Researcher: The target is H/ACA ribonucleoprotein complex subunit 2, from leotiomyceta: MADQSAAWPLADDALQQEILDLVQQCQHYRQLKKGANEATKTLNRGVSELIILAADTNPLSIVLHLPLLSEDKNVPYVYVKSKTALGRACGVSRAVIAASITSNEGSELAGPIRALRDKIERLAI

The starting nanobody is: QLQLVESGGGLVQAGGSMRLSCAASRNIRLYAFGWHRQAPGKQRELVAKIGLKRIYYADSVKGRFTISRDNTKNTVYLQMNSLKVEDTAVYYCAAWDLLGQPAYWGQGTQVTVSS

Modeller: All structures and binding effects here are predicted from computer-generated interfaces, not measured.

Researcher: Numbering each chain sequentially, binder A32 in CDR1 rests against target W8. What does A32V do?

Modeller: It gives a better predicted binder and becomes the running best. Valine still meets W8, probably filling the space beside the ring more fully. Binder R54 and L98 gain contacts with target E71, while R54 loses a hydrogen bond to target N74.

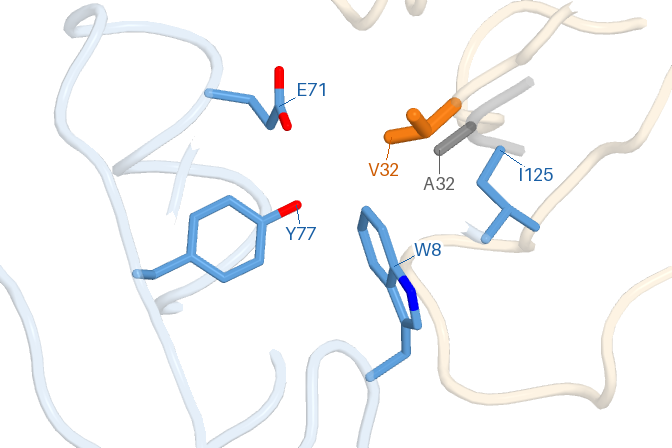
A32V near target W8, with the old side chain gray, the new one orange and target residues blue. These views use one predicted model apiece and draw its polar contacts as dashes; only those that persist from model to model count as bonds in the text.

Researcher: Binder R54 in CDR2 touches target N74 and V75 and forms salt bridges with E71 and E121. What about R54N?

Modeller: The calculation disfavors it. Asparagine hydrogen-bonds to E71 and the V75 backbone, which apparently does not replace the salt bridges in this design.

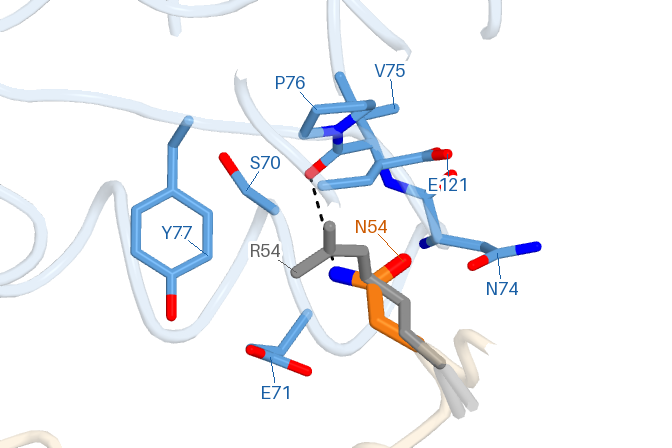
R54N among target E71, N74, V75 and E121.

Researcher: And V32S, replacing the valine against target W8?

Modeller: A much poorer predicted binder results, with no reliable placement on the target. Serine trails both alanine and valine, suggesting that W8 prefers a nonpolar neighbor.

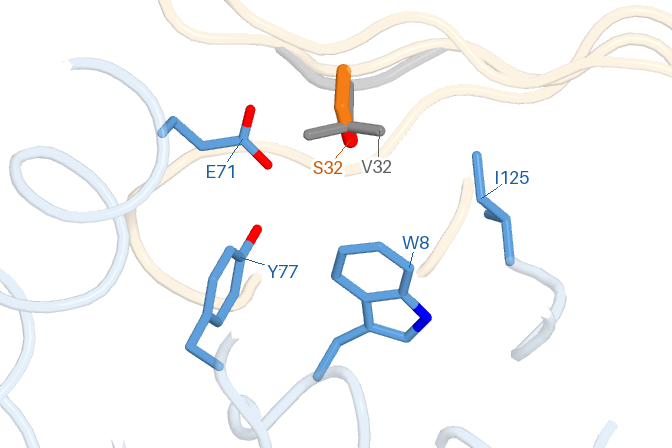
V32S near target W8, laid onto the earlier design's pose.

Researcher: Binder L30 in CDR1 only grazes target L68. How does L30D fare?

Modeller: Predicted binding is essentially unchanged, so leucine stays. Aspartate also just brushes L68, and is probably too peripheral for its charge to matter.

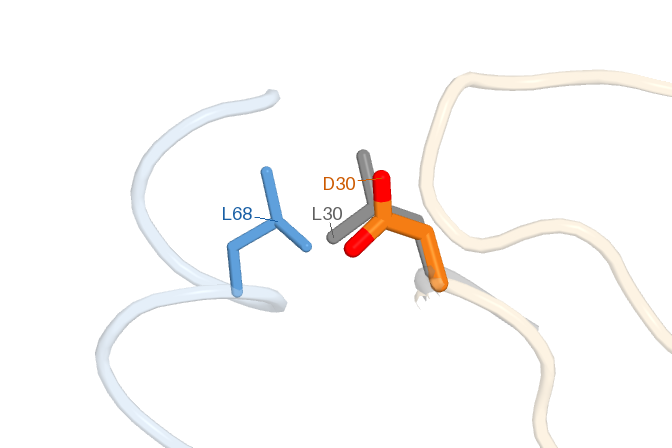
L30D beside target L68.

Researcher: What if R54Y replaces the arginine bridging target E71 and E121?

Modeller: That is strongly disfavored by the calculation, and no dependable complex emerges. A rigid, neutral ring presumably cannot stand in for a flexible cation between two acids.

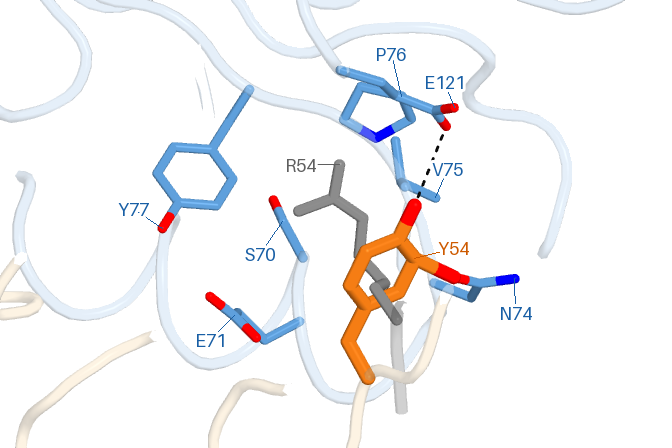
R54Y near target E71, N74 and E121.

Researcher: Binder Y56 in CDR2 lies against target E121 and R122. What happens with Y56D?

Modeller: It is a far poorer predicted binder, with an uncertain pose. Aspartate likely sacrifices the ring's packing surface while bringing negative charge close to E121.

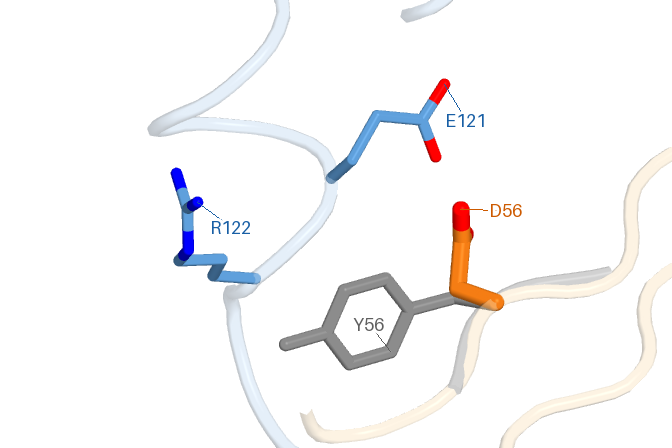
Y56D beside target E121 and R122, overlaid on the earlier design's pose.

Researcher: Binder K49 in CDR2 hydrogen-bonds to the backbone of target E121 and L123. What does K49R change?

Modeller: Little in predicted binding, so lysine is kept. Arginine preserves those bonds and adds an E121 salt bridge and contact with target W8, while binder W96 reaches target I125. The contacts do not explain why these additions bring no gain.

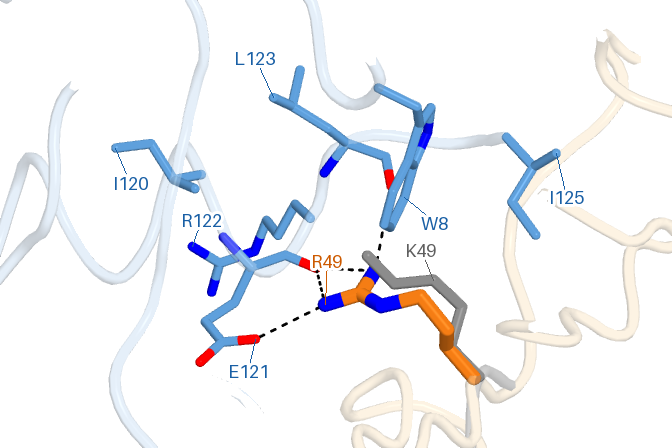
K49R among target W8, E121 and L123.

Researcher: Binder W96 in CDR3 contacts target D3, S5, A6 and W8. How about W96N?

Modeller: The calculation rates it about level with the running best, which stands. Asparagine touches only W8, so the tryptophan's wider contacts seem to offer little net benefit.

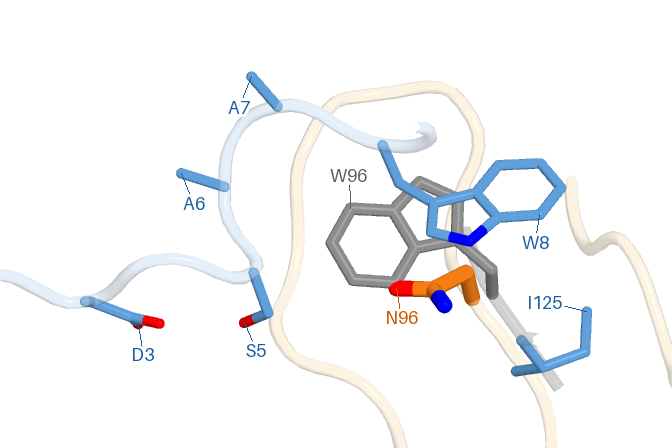
W96N near target D3, S5, A6 and W8.

Researcher: And R54F, at the arginine paired with target E71 and E121?

Modeller: This variant is a much poorer predicted binder and has no convincing pose. As with tyrosine, an uncharged ring appears ill suited to this acidic, polar patch.

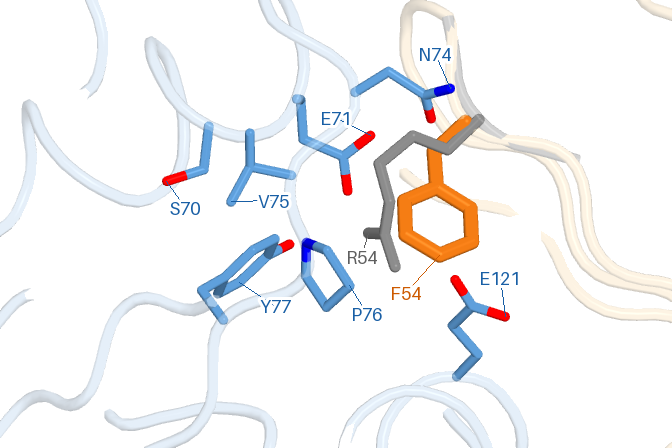
R54F near target E71, N74 and E121.

Researcher: Binder K53 in CDR2 forms a salt bridge with target D72. What comes of K53H?

Modeller: It is neither favored nor disfavored by the calculation, and lysine remains. Histidine stays against D72 and hydrogen-bonds to it, perhaps compensating for the lost charge pair.

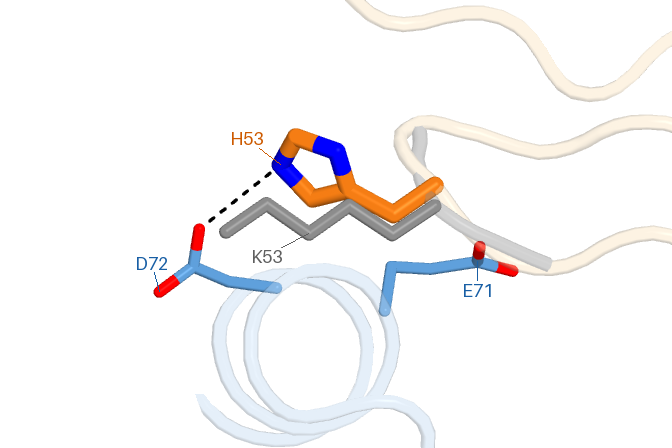
K53H beside target E71 and D72.

Researcher: Binder A94 in CDR3 sits against target I125. How does A94Y do?

Modeller: It makes a poorer predicted binder whose position on the target is unclear. Tyrosine may be too bulky for the space around the target's last residue.

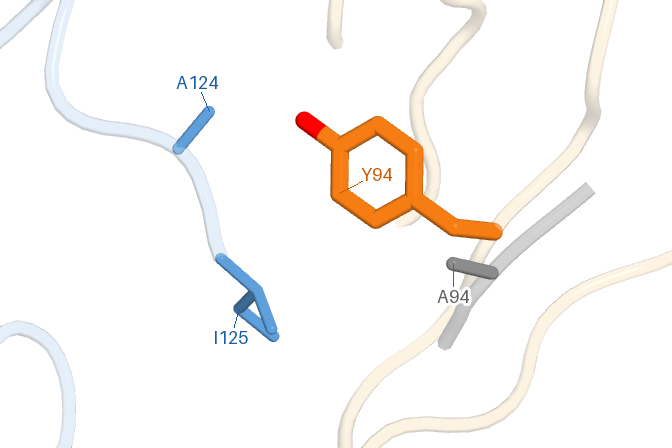
A94Y near target A124 and I125.

Researcher: What about Y56R, replacing the ring against target E121 and R122?

Modeller: The calculation heavily disfavors it and yields no trustworthy arrangement. Since both charges fare badly here, the aromatic surface is probably what counts.

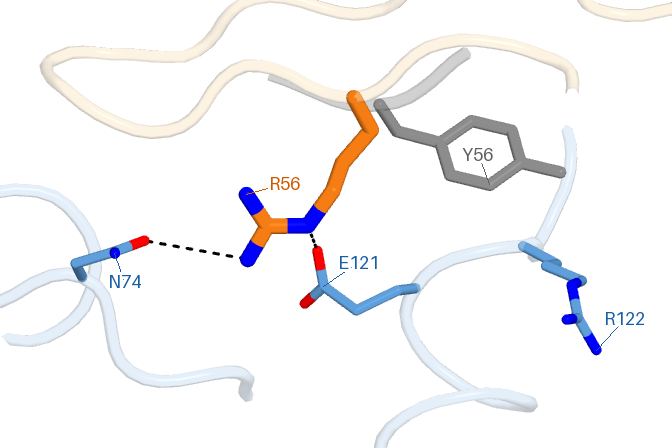
Y56R near target N74, E121 and R122.

Researcher: What does W96A do, where tryptophan meets target D3, S5, A6 and W8?

Modeller: It produces a much better predicted binder and joins V32 in the running best. Alanine touches only W8, and binder L98 gains contact with target Y77. Removing bulk may let CDR3 settle more closely. Asparagine brings no such gain, so being very small and nonpolar seems to matter.

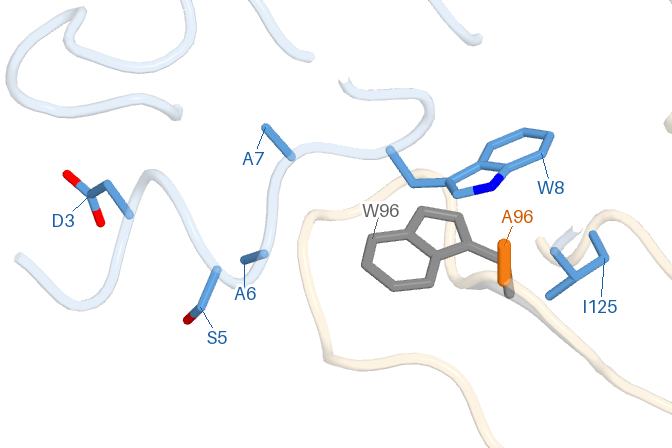
W96A near target D3, S5, A6 and W8.

Researcher: Binder L98 in CDR3 now rests on target L68 and Y77. And L98W?

Modeller: That substitution is disfavored by the calculation. Tryptophan keeps both partners, reaches target P67 and E71, and hydrogen-bonds to Y77, but binder K53 loses a hydrogen bond to the target's D72 backbone. The larger ring may shift neighboring loops, at a cost its extra contacts cannot repay.

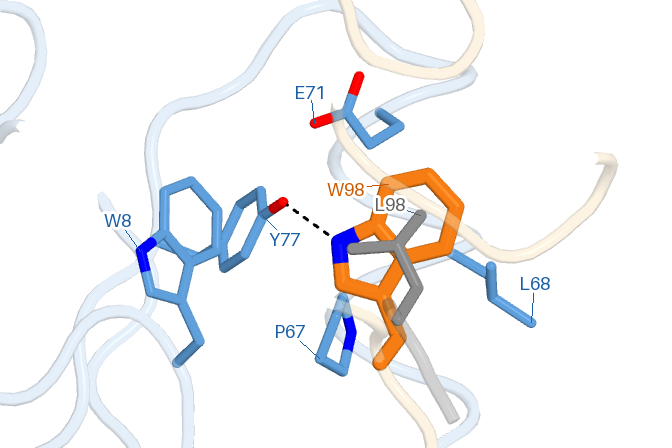
L98W among target P67, L68, E71 and Y77.

Researcher: How does K49L fare, at the lysine bonded to the backbone of target E121 and L123?

Modeller: It is a far poorer predicted binder, without a settled pose. Unlike lysine and arginine, leucine has no side-chain donor for those backbone carbonyls, which is the likely cause.

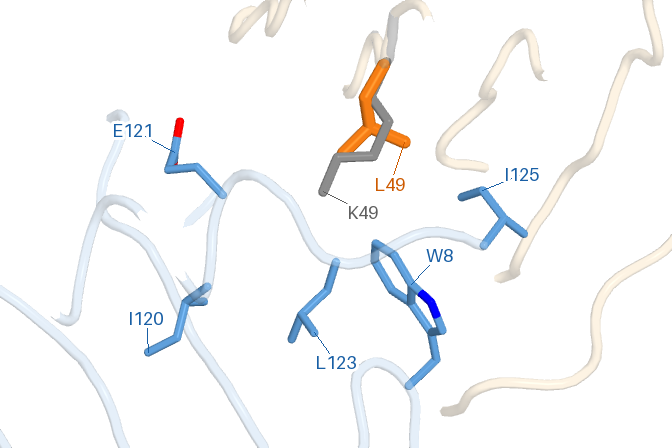
K49L near target E121 and L123, placed on the earlier design's pose.

Researcher: Binder G34 in CDR1 makes only glancing contact with target I125. What about G34D?

Modeller: The calculation strongly disfavors it, leaving the complex poorly defined. Aspartate probably crowds a charge against nonpolar I125, or disturbs the nanobody's own packing.

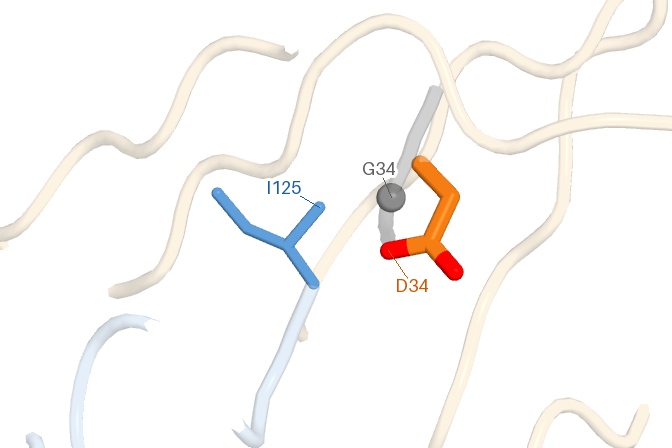
G34D beside target I125.

Researcher: With A96 in place, binder R54 still bridges target E71 and E121. What does R54N do in this setting?

Modeller: Predicted binding is about the same, and arginine stays. Asparagine now touches only target N74. The same substitution is disfavored alongside W96, so the A96 design may depend less on those salt bridges.

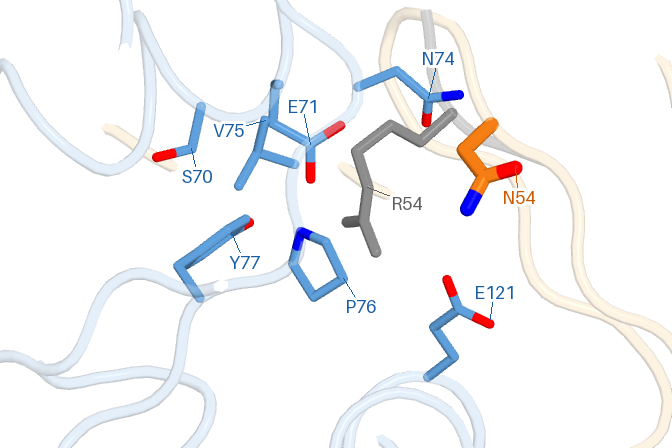
R54N near target E71, N74 and E121.

Researcher: Binder L52 in CDR2 leans on target E71 and hydrogen-bonds to it through its own backbone. What happens with L52R?

Modeller: It is favored by the calculation and becomes the running best. Arginine keeps both interactions and forms a salt bridge with target D72, while binder K53 loses its salt bridge and hydrogen bond there. Arginine may be the better-placed partner for this acidic stretch.

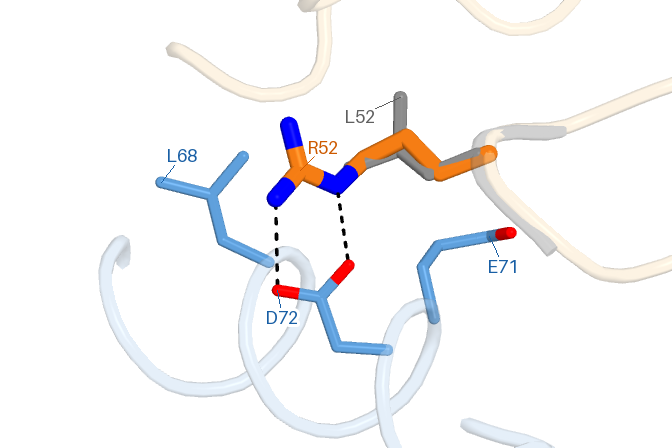
L52R near target L68, E71 and D72.

Researcher: Binder G51 in CDR2 scarcely reaches target E71. How does G51N do?

Modeller: A much poorer predicted binder results. Asparagine hydrogen-bonds to E71, and some contacts appear elsewhere, but binder R52 and R54 lose their packing against E71, as does binder Y56 against target E121. A side chain here probably pushes the loop out of position.

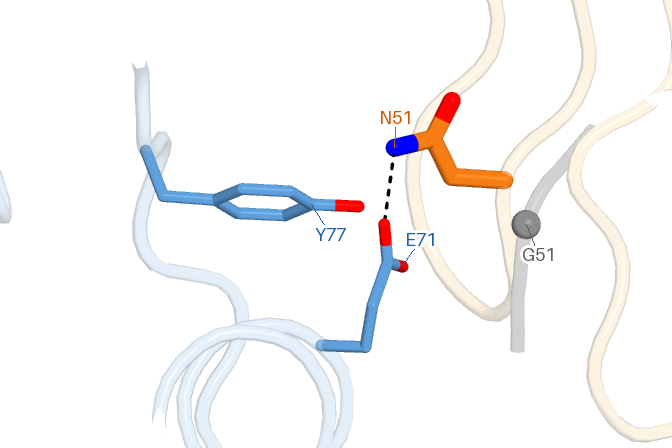
G51N near target E71 and Y77.

Researcher: Which design ranks highest overall?

Modeller: A32V/L52R/W96A, a far better predicted binder than the start, with a confidently modelled interface: QLQLVESGGGLVQAGGSMRLSCAASRNIRLYVFGWHRQAPGKQRELVAKIGRKRIYYADSVKGRFTISRDNTKNTVYLQMNSLKVEDTAVYYCAAADLLGQPAYWGQGTQVTVSS

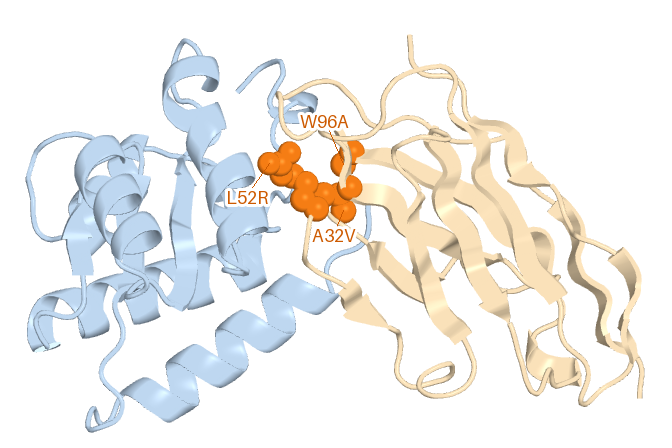
The final complex, with the target pale blue, the binder pale orange and side chains that differ from the start as orange spheres.

Researcher: What does this target want from a binder?

Modeller: The predictions favor compact nonpolar side chains around target W8, namely valine at binder position 32 and alanine at 96, with leucine rather than tryptophan at 98 against target L68 and Y77.

In CDR2, they favor lysine or arginine at 49 to bond with the target backbone, arginine at 52 facing target E71 and D72, and tyrosine at 56 against target E121 and R122. Arginine suits binder position 54, though asparagine matches it once A96 is present.

They tolerate aspartate at binder position 30 and histidine at 53, but argue against aromatic rings at 54, charges at 56, serine at 32, leucine at 49, and the larger replacements tried for G34, G51 and A94.